Covering a Greasy Helical Face Without Stranding Its Charges

Today's target is an ArnR1-like winged helix-turn-helix domain-containing protein from unclassified Nitrososphaerota. The site we care about poses a mixed chemical problem. Its middle is greasy, built from leucine, methionine, phenylalanine and valine side chains on several helices, and that surface wants to be covered. Around it sit lysine, arginine, histidine and serine, which lose water when a binder lands and want polar partners in return. A good binder has to do both jobs at once.

Our binder is a minibinder of 94 residues. Every effect I report is read from an interface score given by a structure prediction model; the structures are computed too, and nothing here is measured.

The target sequence: MSAAYGTNLMSSVMEGKTISRKVNFRCKHEILRDILGYVKEQPRIKTHIMHHCNLSYTMLSFYLQLCIGMGLLVWDLSNSGALRITESGHRLFQVLMMLKGGM
The starting binder: SEELEAFLENFARFNRLLRSKPIDDLSTDQLEYILELLDFFIALADDNDPYIYFDDGIPRLVSGNYFFSNPAEAVETARELGIPVPPLDEEEEE

Modelled complex:
């Protein structure tokens, strides 16, 4: 991976004006953004979320419990085993995209 | 408990603020507060399994399923927390 790799991503300069003192929180914000972004397109089953977001089972469990508990995702009862995004989840995704700093 | 009450209060504040108006209209202070609340939830979940509640007698960390990272650690954690260990290893390949 070259300089294009680093430039392509998202060493985005507009980290949303917010101050993150901890690298862990920034990494966790990125994971949340990826999960919410993937699920907002359509309901997704857990295994698909895990593979798309490149998560271990432990990380998947942590973030799904967090998302469900915060009301960002809910089980889609009409689509067995799938999670769907809520309005709050969609809105948090928008906030997290601002941290990514779209040019 | 006191931790559960704090979670529920911050949960209500988080959702109310997120839904109060279009995200583009939120001030920088409001956006920072949303992120502070998010970091509160992340830290609470990351340090332990702090916001466990019971849904019809079934312990749930939140409103979702209860998961374990690997069998030995999951059993140890559930025993320490007094939570029944669900049979996850058959459905969790890998």
């Amino acid at each position: 991976m070259s300089a294009a790799y680093g430039t392509n991503l998202m060493s985005s300069v507009m980290e949303g004006k917010t101050i993150s003192r901890k690298v862990n929180f920034r990494c966790k914000h990125e994971i949340l953004r990826d999960i919410l972004g993937y699920v907002k397109e359509q309901p997704r089953i857990k295994t698909h979320i895990m593979h798309h977001c490149n998560l271990s089972y432990t990380m998947l469990s942590f973030y799904l419990q967090l998302c469900i508990g915060m009301g960002l995702l809910v089980w889609d009862l009409s689509n067995s085993g799938a999670l769907r995004i809520t309005e709050s989840g969609h809105r948090l995704f928008q906030v997290l995209m601002m941290l990514k700093g779209g040019m | 408990s006191e931790e559960l009450e704090a979670f529920l209060e911050n949960f209500a504040r988080f959702n109310r603020l997120l839904r109060s108006k279009p995200i583009d209209d939120l001030s920088t202070d409001q956006l920072e507060y949303i992120l502070e609340l998010l970091d509160f939830f992340i830290a609470l979940a990351d340090d332990n399994d702090p916001y466990i509640y019971f849904d019809d007698g079934i312990p749930r960390l939140v409103s979702g399923n209860y998961f374990f990272s690997n069998p030995a650690e999951a059993v140890e954690t559930a025993r320490e927390l007094g939570i029944p260990v669900p049979p996850l290893d058959e459905e969790e390949e890998e």

In the starting model, two binder helices do most of the work. From helix 1, F11, F14 and L18 cover target residues M70, L72 and L92, while N15 hydrogen-bonds to target S88. From helix 2, L31, L35, L38, F41 and I42 line the greasy ground from target V95 across to M70 and F25. At the edge, binder D39 hydrogen-bonds to target H29, and binder D46 forms a salt bridge with target K28. Now we change things, always comparing with the running best.

Trial 1. The mutations are A45F, on helix 2, and E76R, on helix 3. In the start, A45 rests against target F62, and E76 has no steady contact with the target. Predicted binding is improved, so both mutations are carried forward. F45 now lies against target Q65, L66 and G69, and R76 reaches target W75. A large aromatic ring covers more greasy surface than a methyl group can, which probably helps, though the pair was tested together and neither mutation can claim the gain.

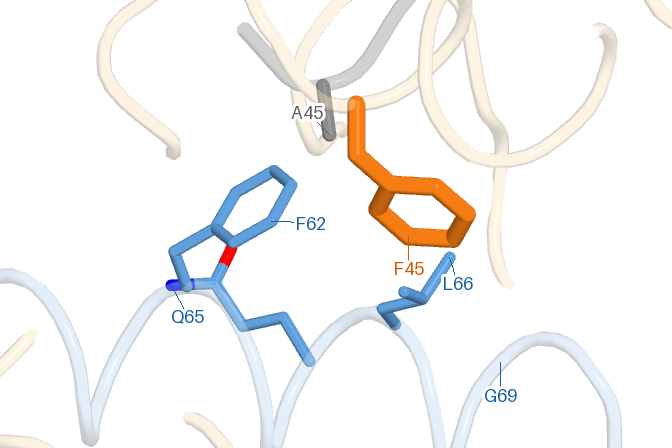
The A45F mutation, with the old side chain in gray, the new one in orange and target residues F62, Q65, L66 and G69 in blue. Here and below, any dashes link polar atoms that lie close in one sampled model; the text counts only contacts that most of the models share.

Trial 2. The mutation is T28R, near the start of helix 2, where T28 has no steady contact with the target. The new version is superior by the score, and R28 joins the running best. The arginine only grazes target L99, and R76 lets go of target W75 as the pose shifts. A longer side chain can reach where threonine cannot, but so slight a touch doesn't fully explain the gain.

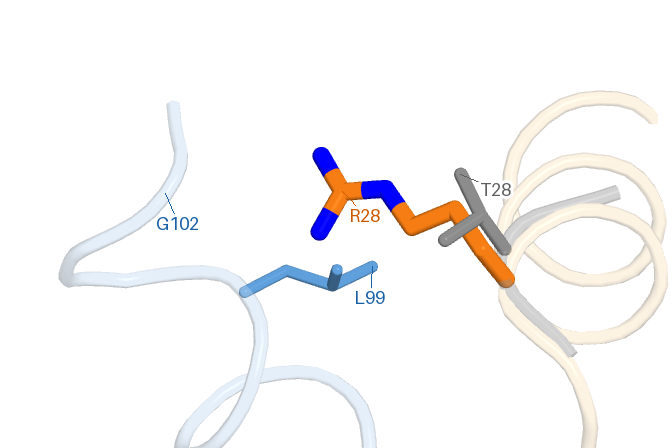
The T28R mutation, with target residues L99 and G102.

Trial 3. Here we have F41Y on helix 2 and N65I in a loop. F41 sits on target M70; N65 touches nothing steadily. The double mutant is predicted to bind much worse, and the running best stays. Y41 still sits on M70, and I65 still makes no steady contact, while the hydrogen bond from binder R19 to target S88 disappears. One possible reason is that tyrosine brings a polar hydroxyl into a greasy spot, but the two changes can't be separated.

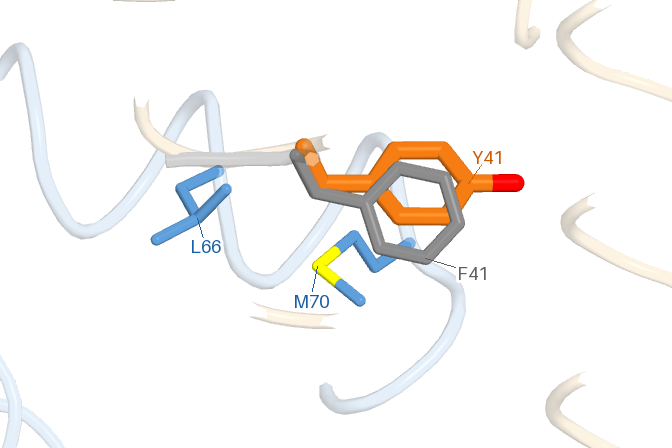
The F41Y mutation, with target residues L66 and M70.

Trial 4. L31K replaces a leucine on helix 2 that rests on target V95. This variant is expected to be a weaker binder, and L31 is kept. The lysine actually touches more, lying along both V95 and L99. Still, its charge gains no acidic partner there, and placing it among greasy side chains is a likely cost. More contacts don't guarantee a better score.

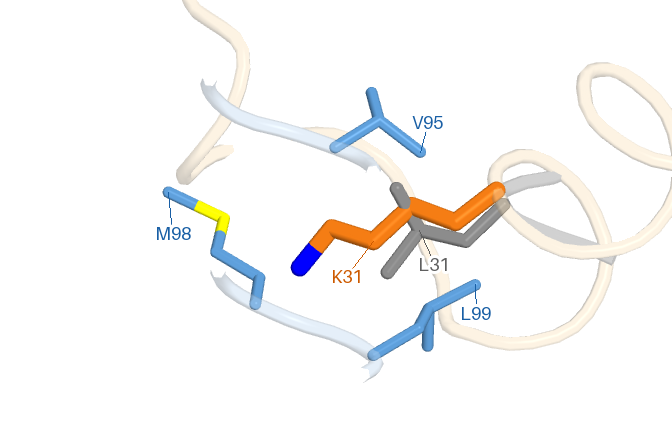
The L31K mutation, with target residues V95, M98 and L99.

Trial 5. S20A is a small change at the end of helix 1, at a residue with no steady target contact. The mutation is predicted to destabilize the complex, so S20 stays. A20 has no steady contact either, and the pose shifts. Alanine loses the serine's hydroxyl, but the contacts don't tell us why that matters here.

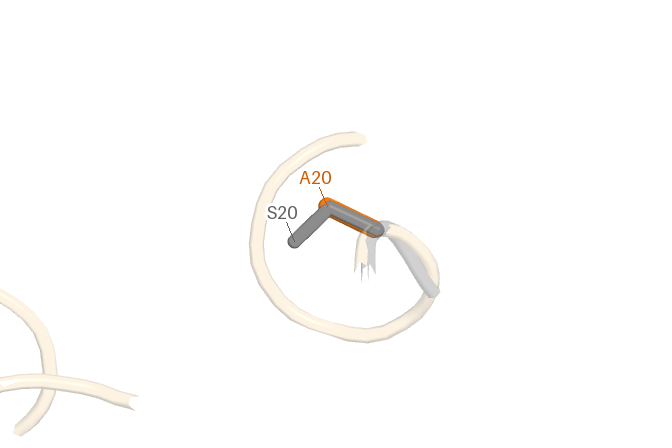
The S20A mutation, with no target residue close enough to be drawn.

Trial 6. L31K returns, now paired with I23V. In the running best, I23 packs against target R91, Q94 and V95 from its loop, and L31 covers V95. Predicted binding is essentially unchanged, so the running best stands. V23 keeps its three neighbors and adds target M98; K31 touches V95, M98 and L99. Binder R19 also forms a salt bridge with target E87. These extra contacts may offset the cost seen with K31 alone, so that lysine's penalty seems to depend on its surroundings.

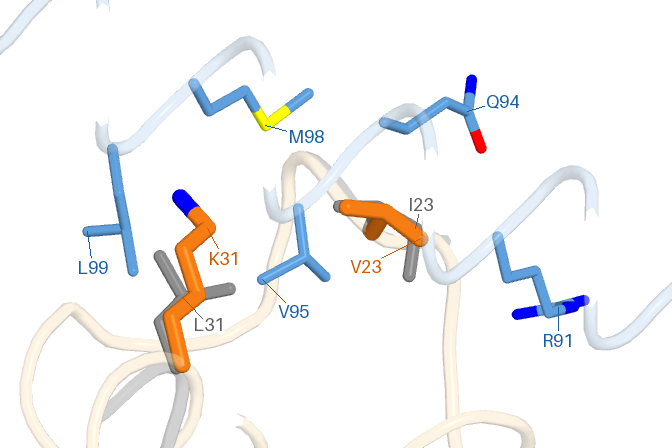
The I23V and L31K mutations, with target residues R91, Q94, V95, M98 and L99.

Trial 7. F67P changes a loop residue that has no steady contact with the target in the running best. The score can hardly tell the two versions apart, and F67 is retained. P67 makes no steady contact either. Elsewhere, R28 settles more firmly on target L99 and L35 reaches target M103. With nothing touching the target directly at position 67, a small effect is unsurprising.

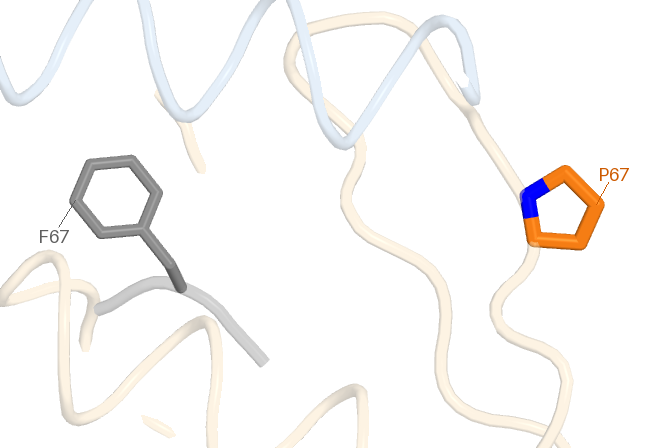
The F67P mutation, with the old binder laid onto the new pose and no target residue close enough to be drawn.

Trial 8. The mutations are F11T on helix 1 and Y33L on helix 2. F11 covers target M70, while Y33 has no steady target contact. The pair is inferior by the score, and neither change is kept. T11 merely brushes G69 and M70, L33 still touches nothing steadily, and the R19 hydrogen bond to S88 is gone. Threonine is smaller and more polar than phenylalanine, so poorer cover over M70 is a plausible part of the loss, though Y33L may share in it.

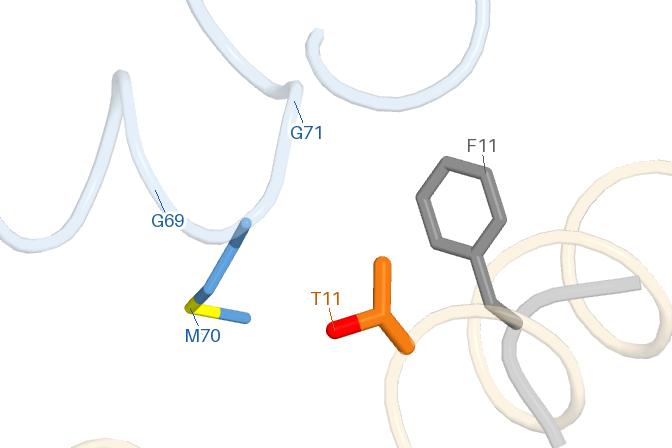
The F11T mutation, with target residues G69, M70 and G71.

Trial 9. Two helix 2 residues change, L38M and I42E. L38 sits among target H29, L32, M70 and L92, and I42 covers target F25 and K28. Together they are predicted to bind worse, and the running best holds. M38 now touches only L66 and L92. E42 wins a salt bridge with target K28, but binder D46 loses its own to that same lysine. The likely lesson is that a charge pair has been moved rather than added, while greasy contact with F25 is given up.

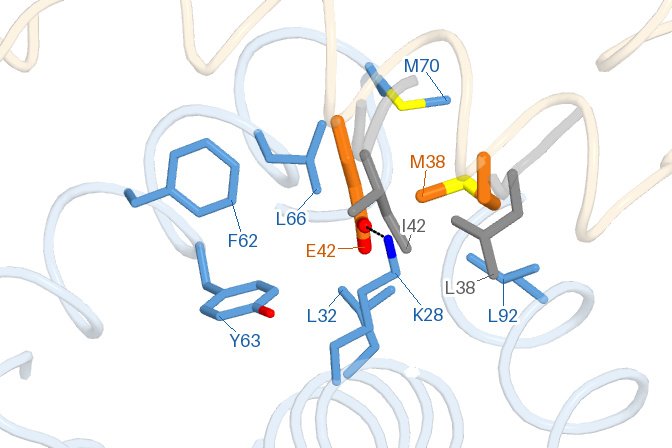
The L38M and I42E mutations, with target residues K28, L32, F62, Y63, L66, M70 and L92.

Trial 10. We return to the loop with F67Y, at the same position that has no steady target contact. This time the complex is predicted to be destabilized, and F67 remains. Y67 makes no steady contact. Around it, R76 and T77 both engage target W75, but R19 loses its hydrogen bond to S88 and I42 loses K28. The added hydroxyl doesn't find a target partner; beyond that, the contacts leave the result unexplained.

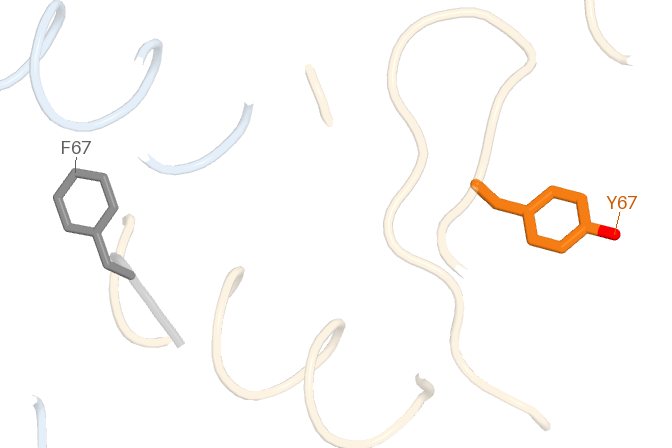
The F67Y mutation, with the old binder laid onto the new pose and no target residue close enough to be drawn.

Trial 11. L31I comes with F41W, both on helix 2. L31 rests on target V95, and F41 on target M70. Predicted binding is sharply reduced, and both original residues stay. I31 only skims V95 and M98, W41 still sits on M70, and binder I34 loses V95. Tryptophan is bulkier than phenylalanine and may crowd its neighbors, but this pair doesn't say which mutation does the harm.

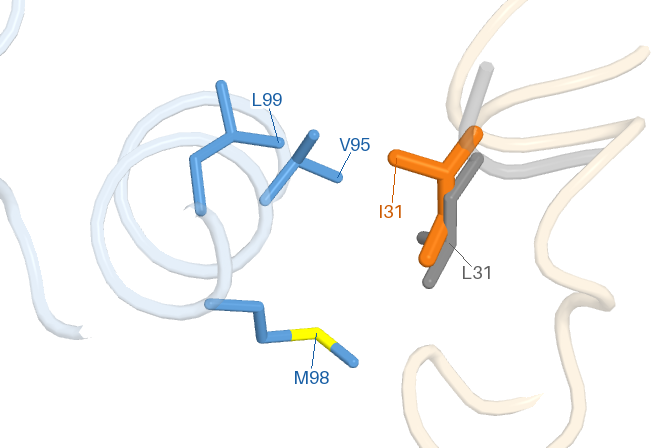
The L31I mutation, with target residues V95, M98 and L99.

Trial 12. F14P is a single change in the middle of helix 1, where F14 covers target M70, L72 and L92. The proline version is expected to be a far weaker binder, and F14 stays. The model no longer places the complex with confidence, so there are no new contacts worth reading. Proline fits poorly inside a helix and is much smaller than phenylalanine; either property could account for the damage.

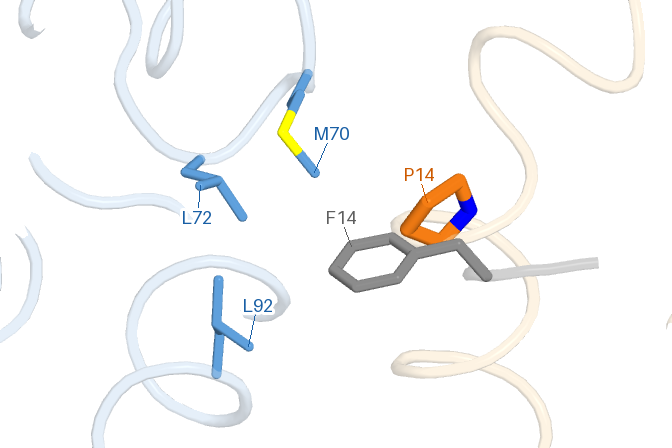
The F14P mutation, with target residues M70, L72 and L92.

Trial 13. R28N revisits the arginine that grazes target L99. The asparagine variant is inferior by the score, and R28 is retained. N28 has no steady contact, and I34 loses target V95, even though binder E73 and R76 both pick up W75. Asparagine is shorter and uncharged, so it probably can't replace whatever the arginine's length or charge provides.

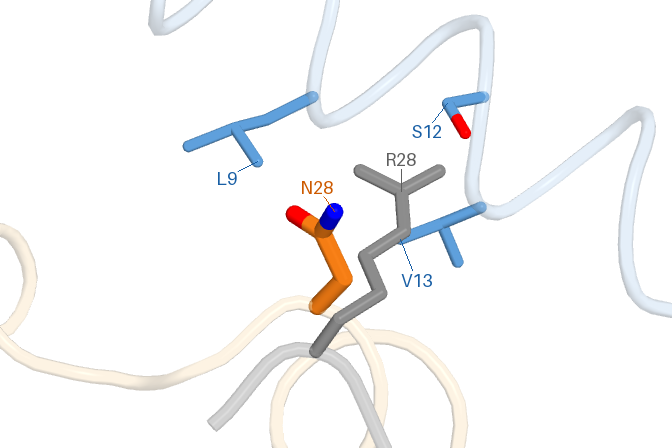
The R28N mutation, with the old binder laid onto the new pose and target residues L9, S12 and V13.

Trial 14. I34M swaps one greasy side chain for another on helix 2, where I34 covers target V95. It is predicted to bind worse, and the isoleucine stays. M34 keeps V95, but three contacts disappear elsewhere: N15 to S88, L38 to L92, and the salt bridge from D46 to K28. Methionine is longer and more flexible, so it may fit less neatly in the same space.

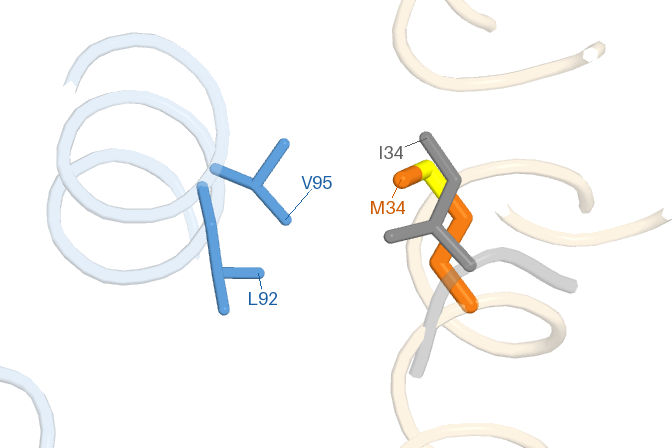
The I34M mutation, with target residues L92 and V95.

Trial 15. The mutations are L18E on helix 1 and F45M on helix 2. L18 packs against target S88, R91 and L92, and its backbone hydrogen-bonds to R91; F45 covers F62, Q65, L66 and G69. The double mutant is predicted to destabilize the complex badly, so neither is adopted. E18 keeps the backbone bond and its contact with R91 but gives up L92, and M45 gives up G69. Putting a charged side chain where leucine covered a greasy neighbor is a likely cost, though F45M could contribute too.

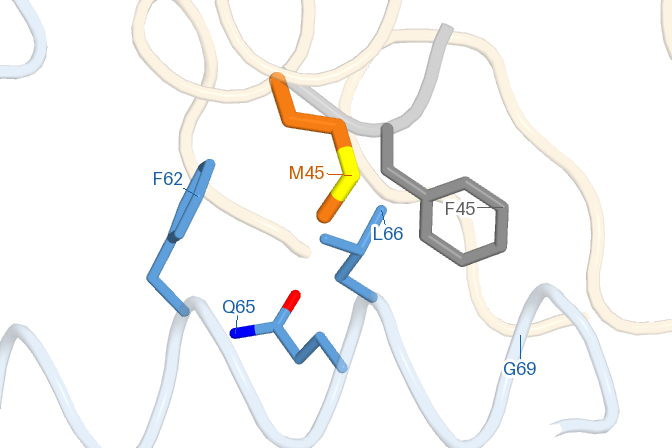
The F45M mutation, with target residues F62, Q65, L66 and G69.

Trial 16. F41W appears again, now with V62A. F41 sits on target M70, and V62, on a strand, has no steady target contact. Predicted binding is much reduced, and the running best survives. W41 touches L66 and G69 as well as M70, while A62 touches nothing steadily. So the larger ring gains contact without gaining score; its bulk may strain the packing, but V62A clouds the verdict.

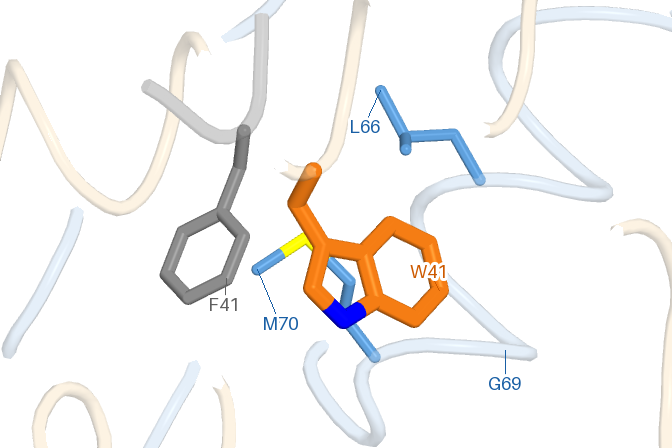
The F41W mutation, with target residues L66, G69 and M70.

Trial 17. The mutations are R28M and I42Y, both on helix 2. R28 grazes target L99, and I42 covers F25 and K28. This pair is expected to be a weaker binder, and R28 and I42 remain. M28 still only grazes L99. Y42 spreads over K28, H29, L32, F62 and L66 and hydrogen-bonds to H29, but D39 loses its bond to H29 and D46 its salt bridge to K28. The new polar contact seems to come at the expense of older ones.

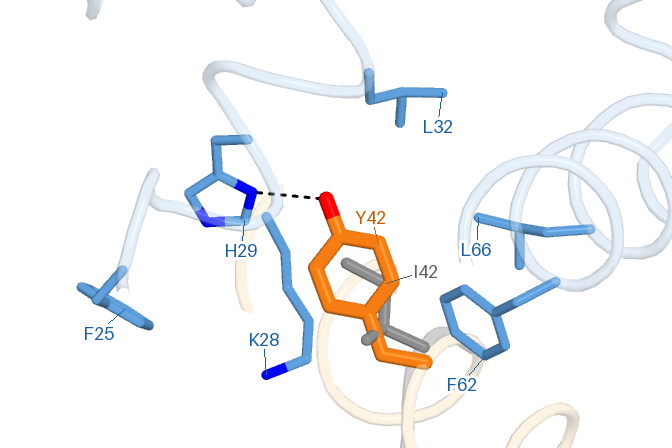
The I42Y mutation, with target residues F25, K28, H29, L32, F62 and L66.

The overall best is therefore the design that came out of trial 2, carrying A45F, E76R and T28R. It is predicted to bind far better than the start.

The final binder: SEELEAFLENFARFNRLLRSKPIDDLSRDQLEYILELLDFFIALFDDNDPYIYFDDGIPRLVSGNYFFSNPAEAVRTARELGIPVPPLDEEEEE

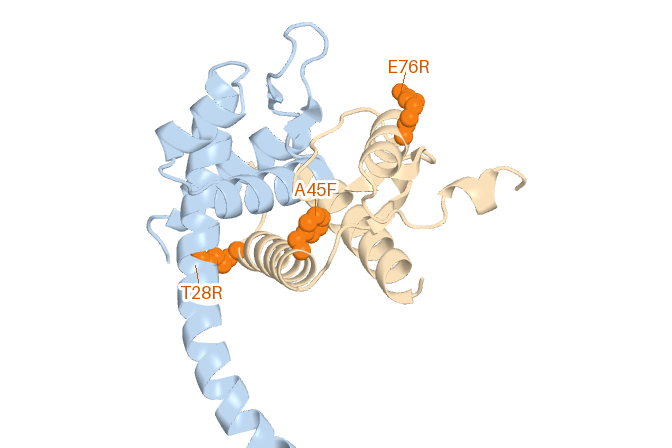
The whole final complex, with the target in pale blue, the binder in pale orange, and the side chains that differ from the start as orange spheres.

So what does this target want from a binder? The predictions favor a continuous greasy cover. On helix 1, that means aromatic rings at 11 and 14 and a leucine at 18, facing M70, L72 and L92. On helix 2, it means leucine or isoleucine at 31, 34, 38 and 42, and phenylalanine at 41 and 45. The case is clearest at 14 and 34, where single mutations lower the score. At 11, 18, 38, 41, 42 and 45, the evidence comes from paired changes, so hold it more loosely. Position 41 scores badly with either tyrosine or tryptophan, but never alone.

Around that cover, the predictions favor polar partners: N15 and R19 for target S88, D39 for H29, and D46 for K28. Arginine at 28 scores better than threonine or asparagine, though its faint contact leaves the reason open.

What to avoid? Proline within helix 1, and charge placed on the greasy surface without a clear return, remembering that lysine at 31 is tolerated alongside I23V. Be wary, too, of a new polar contact that costs an old one. And don't assume that residues away from the target are free to change: S20A and F67Y both lower the score, while F67P leaves it about level.